# A nanobody's interface with a dromaiocalcin-1-like protein

The target, dromaiocalcin-1-like isoform X2 from Percomorphaceae: MTCKELLVLVKEEKTWEEALVHCRTLEAKDPDKPVSAYENYKYDLATLLTDDDHEFAREKAQSATTDEIWTGLRYLAGSWLWVGGEDMNYKNIRECLSEGSCGTLPIEGDADYEIRSCEERRNFFCYRKP

The starting binder, a 124-residue nanobody (VHH): QVQLQESGGGLVQPGGSLRLSCAASGRTNTRFAMGWFRQAPGKGREFVASITGEDGIADYTDSVKGRFTISRDNAKNTMYLQMNNLKPEDTATYYCARSSHVYNSRREEDYRHWGQGTQVTVSS

Predicted starting complex, target first:
Amino acid sequence: MTCKELLVLVKEEKTWEEALVHCRTLEAKDPDKPVSAYENYKYDLATLLTDDDHEFAREKAQSATTDEIWTGLRYLAGSWLWVGGEDMNYKNIRECLSEGSCGTLPIEGDADYEIRSCEERRNFFCYRKP
Amino acid sequence: QVQLQESGGGLVQPGGSLRLSCAASGRTNTRFAMGWFRQAPGKGREFVASITGEDGIADYTDSVKGRFTISRDNAKNTMYLQMNNLKPEDTATYYCARSSHVYNSRREEDYRHWGQGTQVTVSS
């Protein structure tokens, strides 16, 4: 079980990149430096690793105004990655995609993720980095 | 996951009426808006009407106001389009769609789930 101290649903509709910036500008890690300083952010787009993470996130998503929620999953430079640096652990994910594909958590059903264009505007999850 | 099926299309004389149905199946969240679009031969798909899930607020394109009525029965998971006083320019393939949002939208890109379409022909 991953211990998540704070998962925040942001009910604003943003592209994946805008959502990333939003999360990373919420709070500086070192308050004596600007939030824009190298890796000086407490929050990031959420990384969901375990079944418990997904179940908790789906519960939090029930008030969402979009049918899928941006997470930190991104296809970049030929690989899927979590922007927080964790190894990607989903099975059977498509690997032959153009740049500009990002991962969501759908609010309906049991799917752990969907793959969408990063330019779509959606609600998103920020989480406090461990 | 959400699957949509239209029915009720057909051939009708000018001034006539048809009622289209859109049955939704699979795991669905009834808070999300649904809509009707149509596409005439050689033209792009255009917005006809949409309806919100929670409070049933309808929006219509100008050319159908007063003639078409969108409604929704969440218990049957079905949306309807009552089309009265049909005109030859209403001839098109009609598609139902489920929005990615809880609010009404006229933009085709805000709808992720689409039916296969049903033909409506108004003889002229």
């Amino acid at each position: 079980m991953t211990c998540k101290e704070l998962l925040v649903l942001v009910k604003e509709e943003k592209t994946w990149e805008e959502a990333l910036v939003h999360c990373r500008t919420l709070e500086a890690k070192d308050p004596d430096k600007p939030v824009s300083a190298y890796e000086n952010y407490k929050y990031d787009l959420a990384t969901l690793l375990t079944d418990d993470d997904h179940e908790f996130a789906r519960e939090k998503a029930q008030s969402a105004t979009t049918d899928e929620i941006w997470t930190g999953l991104r296809y970049l430079a030929g690989s899927w990655l979590w922007v927080g640096g964790e190894d990607m652990n989903y099975k059977n994910i498509r690997e032959c995609l153009s740049e500009g594909s990002c991962g969501t958590l759908p609010i309906e059903g049991d799917a752990d993720y969907e793959i969408r264009s990063c330019e779509e505007r959606r609600n998103f999850f920020c989480y406090r980095k461990p | 996951q959400v699957q949509l099926q239209e029915s009720g299309g057909g051939l009708v004389q000018p001034g006539g009426s048809l009622r289209l149905s859109c049955a939704a199946s699979g795991r669905t969240n009834t808070r999300f808006a649904m809509g009707w679009f149509r596409q005439a031969p050689g033209k792009g798909r255009e917005f006809v009407a949409s309806i919100t899930g929670e409070d049933g607020i309808a929006d219509y394109t100008d050319s159908v106001k007063g003639r078409f009525t969108i409604s929704r029965d969440n218990a049957k998971n079905t949306m309807y389009l009552q089309m009265n006083n049909l005109k030859p320019e209403d001839t098109a393939t009609y598609y139902c769609a489920r929005s990615s949002h809880v609010y009404n939208s006229r933009r085709e890109e805000d709808y992720r789930h689409w039916g296969q379409g049903t033909q409506v022909t108004v003889s002229s």

The site centred on the target's A64 to D67 loop, with I107 and E108 on one side and E13, R116 and the E120 to R122 stretch on the other. The binder approached it through CDR1 and CDR3. Residues are numbered sequentially along each chain, not by an antibody scheme.

All structures and binding outcomes here are computational predictions, not assay results. Each round made substitutions in the baseline, the best design up to that point.

## CDR1 and the target's I107 and E108

Round 1 tried N29R, and the binder was predicted to be far looser than the baseline. N29, in CDR1, had rested against the target's E108 and hydrogen-bonded to it through its own backbone. Arginine might seem a natural partner for that glutamate, but the variant yielded no reliable pose. The long side chain may not have fitted, though there were no new contacts to confirm this.

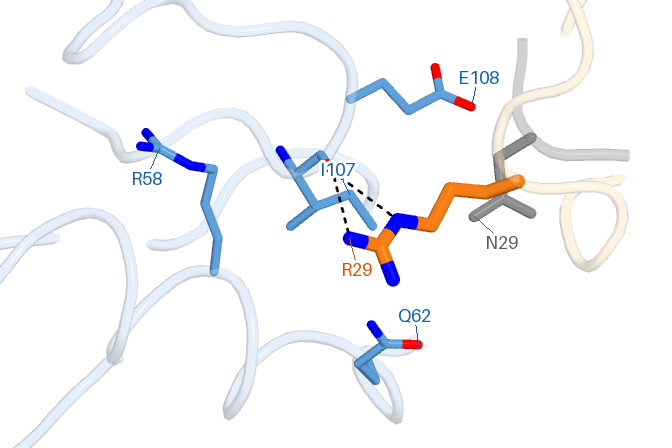
N29R near the target's R58, Q62, I107 and E108, with the old side chain gray, the new one orange and target residues blue. Dashes in these pictures mark polar contacts in a single prediction; only those that persist from model to model count as bonds in the text.

With N29Y+S100I in round 2, the modelled binder appeared to bind much less tightly. Both original residues had used their backbones, N29 to bond with the target's E108 and S100, in CDR3, to pair with the backbone of the target's D67. The variant could not be placed with confidence. Backbone bonds need a close approach, which either bulkier side chain could have obstructed.

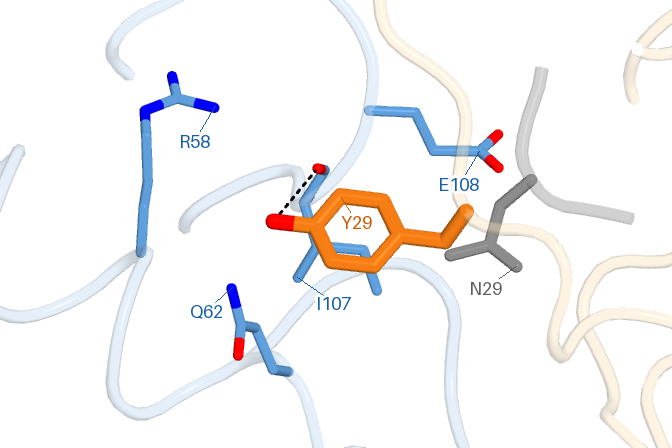
N29Y beside the target's R58, Q62, I107 and E108.

In round 3, the R27W+F32G change seemed to hurt predicted binding badly. In CDR1, R27 had formed a salt bridge with the target's D110, while F32 had lain across the target's T66, D67 and I107. Tryptophan removed the charge, and glycine removed the ring while adding flexibility. No dependable pose emerged, and either loss could have been responsible.

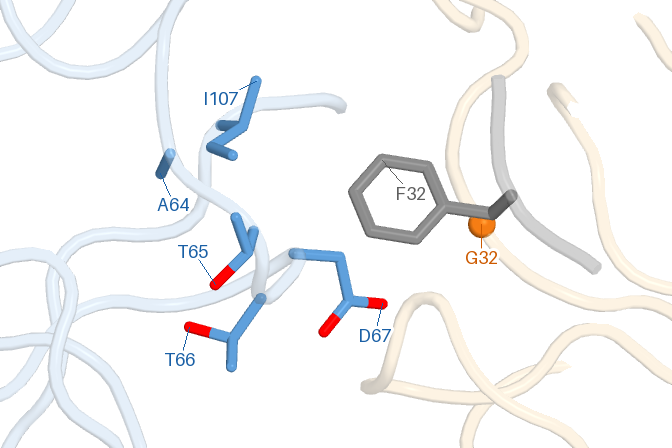
F32G with the target's A64, T65, T66, D67 and I107.

## CDR3 and the charged patch around the target's D67

Round 4 tested R112W, and the computed verdict was strongly detrimental. The binder's R112, in CDR3, had sat close to the target's positive R116 and R122, but it had also packed against R116 and formed a salt bridge with the target's E120. Tryptophan gave no trustworthy pose. Removing a like charge perhaps mattered less than losing the bridge or adding a rigid ring.

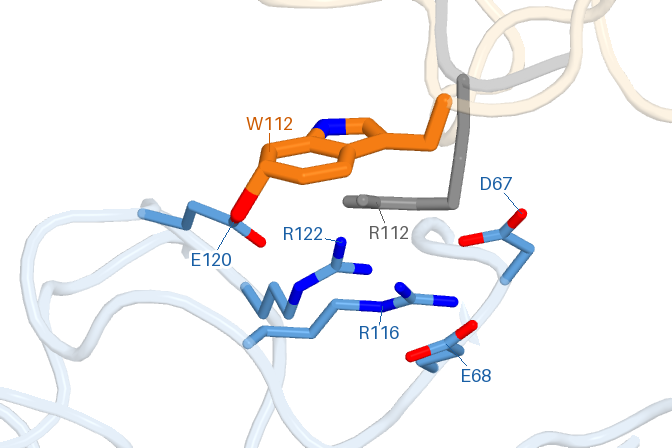
R112W among the target's D67, E68, R116, E120 and R122.

Following S100T+R112D in round 5, the binder was expected to bind far less tightly, and its placement was again uncertain. Aspartate could in principle have attracted the target's arginines, but it is short, and the same patch held the acidic D67, E68 and E120. Threonine also added a branch beside the binder's backbone bond to D67, so the charge reversal could not be blamed alone.

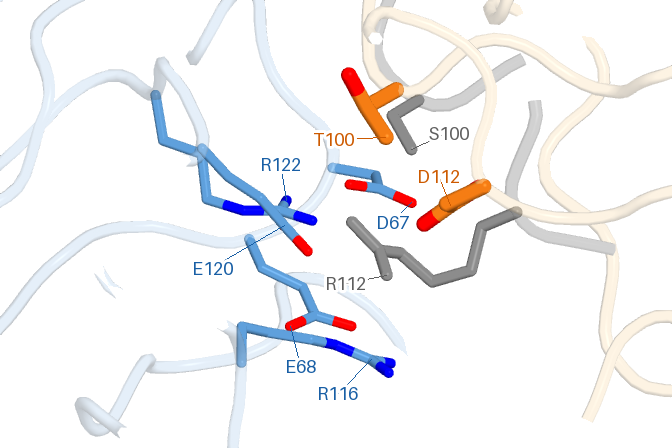
S100T+R112D with the target's D67, E68, R116, E120 and R122.

Round 6 tried F32M+S100D, giving a binder predicted to be looser than the baseline. Methionine replaced the flat ring over the target's T66, D67 and I107 with a flexible chain, and aspartate put a negative charge where the binder met D67. Poorer packing and repulsion were both plausible, but there was no settled pose to distinguish them. The starting design remained the baseline.

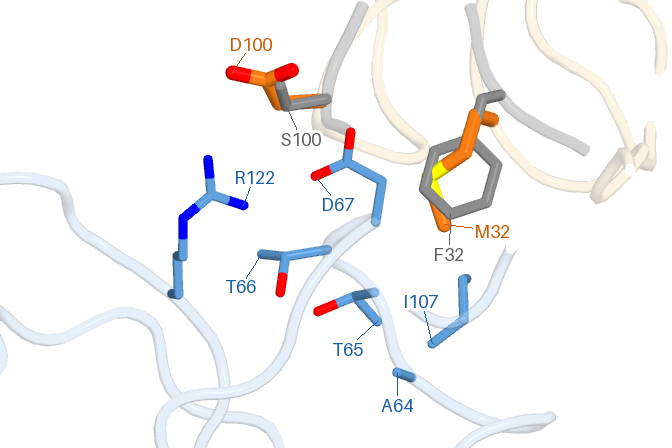
F32M+S100D near the target's A64 to D67 loop, I107 and R122.

With H101Y in round 7, the binder appeared in the prediction to bind more tightly. H101, in CDR3, had hydrogen-bonded to the target's E13. Tyrosine instead packed against the target's E13 and T66 and hydrogen-bonded to the backbone of its R121. The larger ring probably covered more surface while carrying a hydroxyl out to a partner beyond histidine's reach. H101Y joined the baseline.

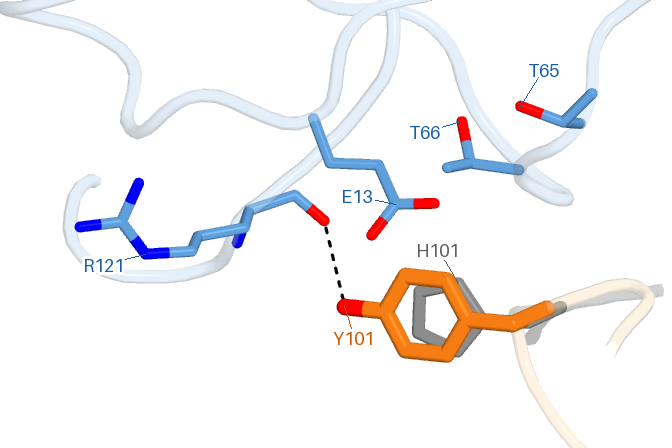
H101Y with the target's E13, T65, T66 and R121.

In round 8, the S99L change seemed to do considerable harm to computed binding. The binder's S99 had only grazed the target's D67, and the leucine variant had no convincing pose, so the contacts did not explain the result. A small residue may have been needed to preserve the shape of CDR3.

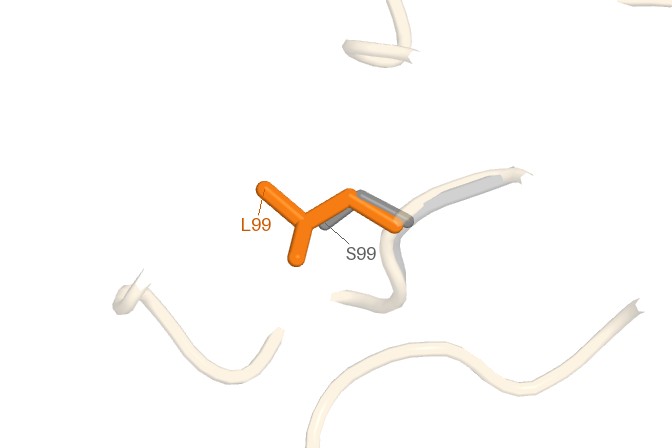
S99L laid onto the earlier design's pose, with no target residue near enough to draw.

## The target's E108 and T65

Round 9 tested R98E, which was judged strongly detrimental to predicted binding. R98, at the base of CDR3, had formed a salt bridge with the target's E108. Glutamate presumably turned that attraction into repulsion, although no reliable complex was available to show it.

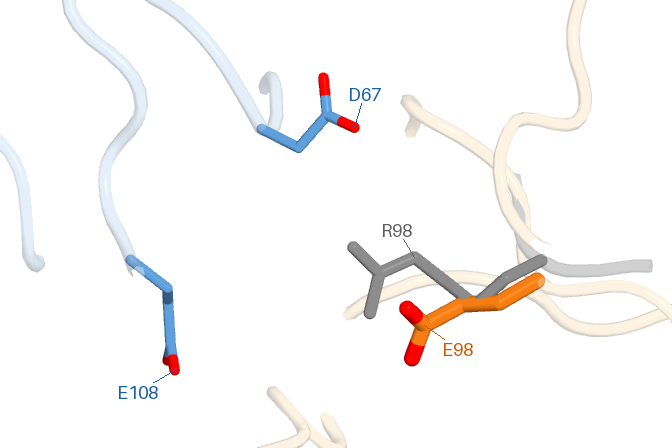
R98E beside the target's D67 and E108.

Following N29A+V102T in round 10, the binder was expected to bind more tightly. The binder's A29 kept the backbone hydrogen bond to the target's E108, but gave up the packing that N29 had made in this baseline against I107 and E108. In CDR3, T102 rested on the target's T65 just as valine had.

Alanine may have fitted more easily where arginine had fared poorly, or threonine, similar to valine in shape but polar, may have suited the target's polar loop. The contacts did not reveal which mattered. Both substitutions were carried forward.

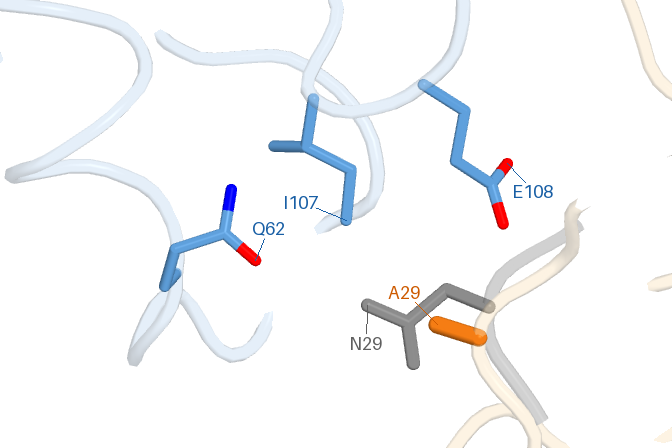
N29A near the target's Q62, I107 and E108.

## The target's E120, R122 and nearby backbone

Round 11 tried S100E, and the modelled binder was looser than the baseline. S100 had been making both its backbone pairing and a further hydrogen bond with the target's D67. Glutamate kept the pairing, packed against D67 and formed a salt bridge with the target's R122, but it lost the further bond and lay near the target's negative D67 and E120.

Elsewhere, the binder's V2 gained packing against the target's E108, and its R98 a salt bridge with D67. The crowding of acids and the lost bond apparently outweighed these gains, a reason to weigh any new salt bridge against all the charges around it.

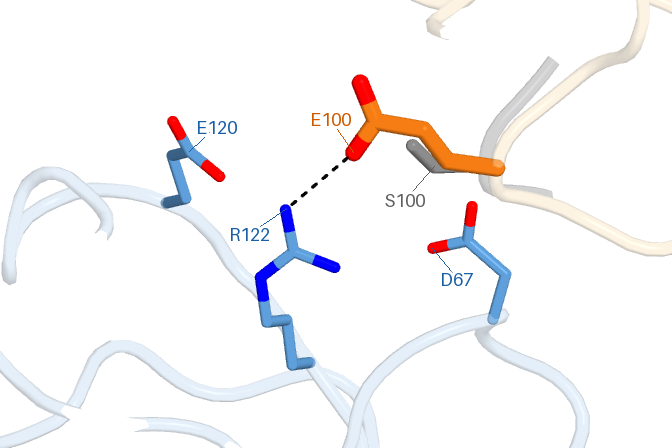
S100E among the target's D67, E120 and R122.

With R31I+R112Y in round 12, the computed binder appeared to bind less tightly. R31, in CDR1, had hydrogen-bonded to the backbone of the target's Q62 and A64, near the end of a helix. Isoleucine, whose side chain cannot donate such bonds, merely brushed A64. The binder's Y112 kept the packing against the target's R116, shed the like-charge contacts, and both packed against and hydrogen-bonded to the target's E120.

The binder's R98 again gained a bridge to the target's D67, while its F32 lost packing on the target's T65. Losing the R31 bonds looked the likelier cost, but neither substitution was tested alone, and neither was kept.

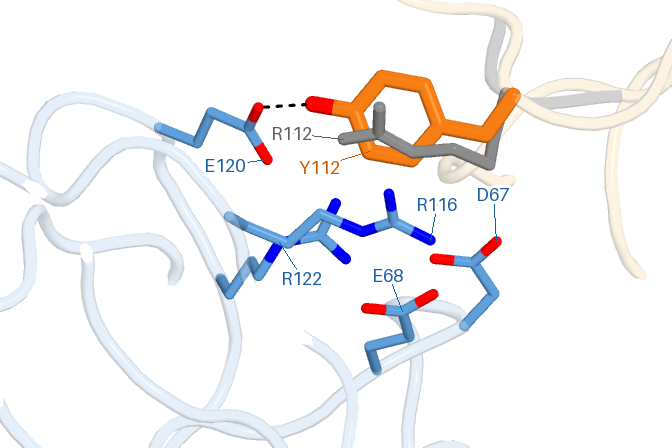
R112Y with the target's D67, E68, R116, E120 and R122.

## CDR3 at the target's E13 and T66

In round 13, the Y103R change seemed to help predicted binding. The binder's Y103 had packed against the target's E13 and hydrogen-bonded to it, whereas arginine formed a salt bridge there. Complementing that glutamate's charge was a plausible source of the gain.

Other contacts shifted too. The binder's R98 bridged to the target's D67, and its T102 paired backbone to backbone with the target's T65, while its F32 stopped packing on T65. Some of the benefit may therefore have come from CDR3 settling differently. Y103R entered the baseline.

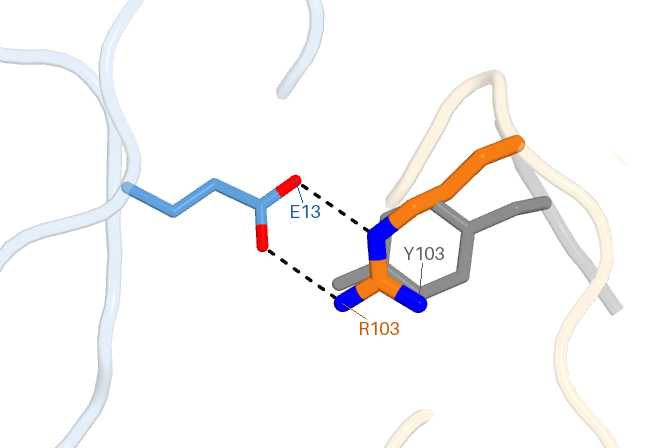
Y103R beside the target's E13.

Round 14 tested Y101S+R103Y, and the predicted effect was severely detrimental. The binder's S101 hydrogen-bonded to the target's E13, but lacked tyrosine's packing against E13 and T66 and its bond to the target's R121 backbone. The restored Y103 only skimmed the target's E13 and T65, with no salt bridge, and the binder's S100 lost its additional bond to the target's D67. Because this round undid the previous gain as well as removing a ring, both substitutions probably contributed.

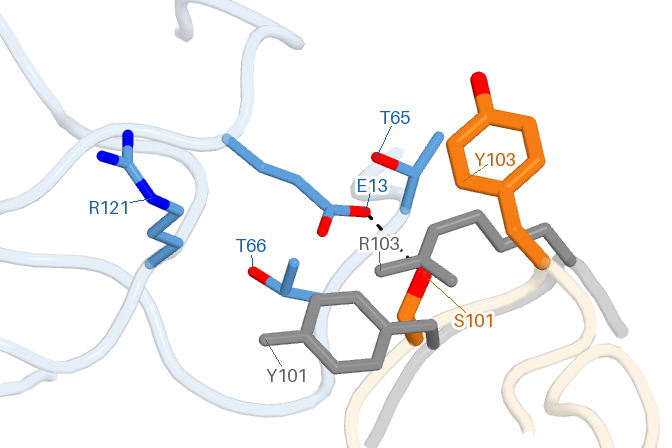
Y101S+R103Y with the target's E13, T65, T66 and R121.

Following F32V+Y101W in round 15, the binder was expected to bind much less tightly. Its V32 reached the target's D67 but no longer T66 or I107. Its W101 still packed against the target's E13 and T66 but, lacking tyrosine's hydroxyl, made no bond to the R121 backbone.

CDR1 contacts also rearranged. The binder's T30 gained hydrogen bonds to the target's E108, and its R31 packed against the target's I107. Meanwhile, the binder's A29, R31 and R98 lost their respective links to the target's E108, A64 and D67. The disturbance could not be assigned to either substitution alone.

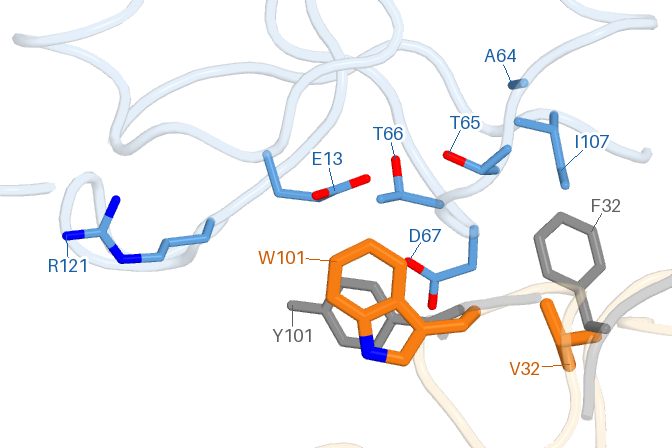
F32V+Y101W near the target's E13, A64 to D67 loop, I107 and R121.

## The interface as a whole

The best design came from round 13 and carried N29A+H101Y+V102T+Y103R: QVQLQESGGGLVQPGGSLRLSCAASGRTATRFAMGWFRQAPGKGREFVASITGEDGIADYTDSVKGRFTISRDNAKNTMYLQMNNLKPEDTATYYCARSSYTRNSRREEDYRHWGQGTQVTVSS

Its predicted binding was far better than that of the starting design, although the modelled interface was only moderately confident.

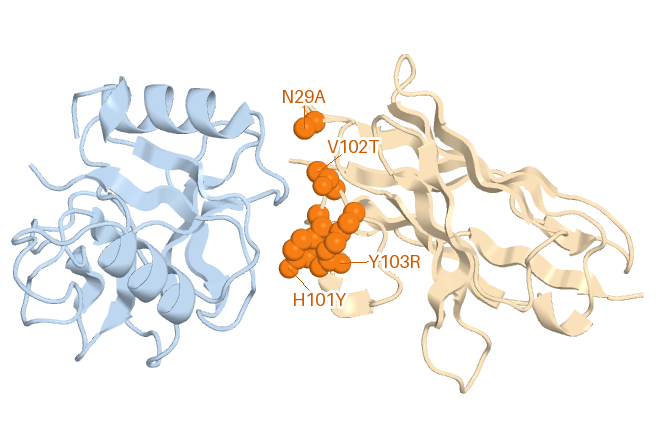
The whole final complex, with the target pale blue, the binder pale orange and side chains that differ from the start as orange spheres.

The predictions favored a binder whose CDR3 paired with the backbone of the target's T65 and D67, using a small serine at 100 and threonine at 102. Around that pairing, they favored aromatic packing: F32 over the target's T66, D67 and I107, and Y101 against the target's E13 and T66, with a hydrogen bond to its R121 backbone. Alanine sufficed for the backbone bond at binder position 29, though its effect was never separated from that of T102.

Binder arginines supplied much of the rest. R98 met the target's D67 and E108, R103 its E13, R112 its R116 and E120, and R31 the backbone of its A61, Q62 and A64.

The predictions disfavored bulky replacements at binder positions 29 and 99, acids at 98 and 100, and tryptophan at 112. On the weaker evidence of paired substitutions, they also argued against giving up R31, F32 or Y101.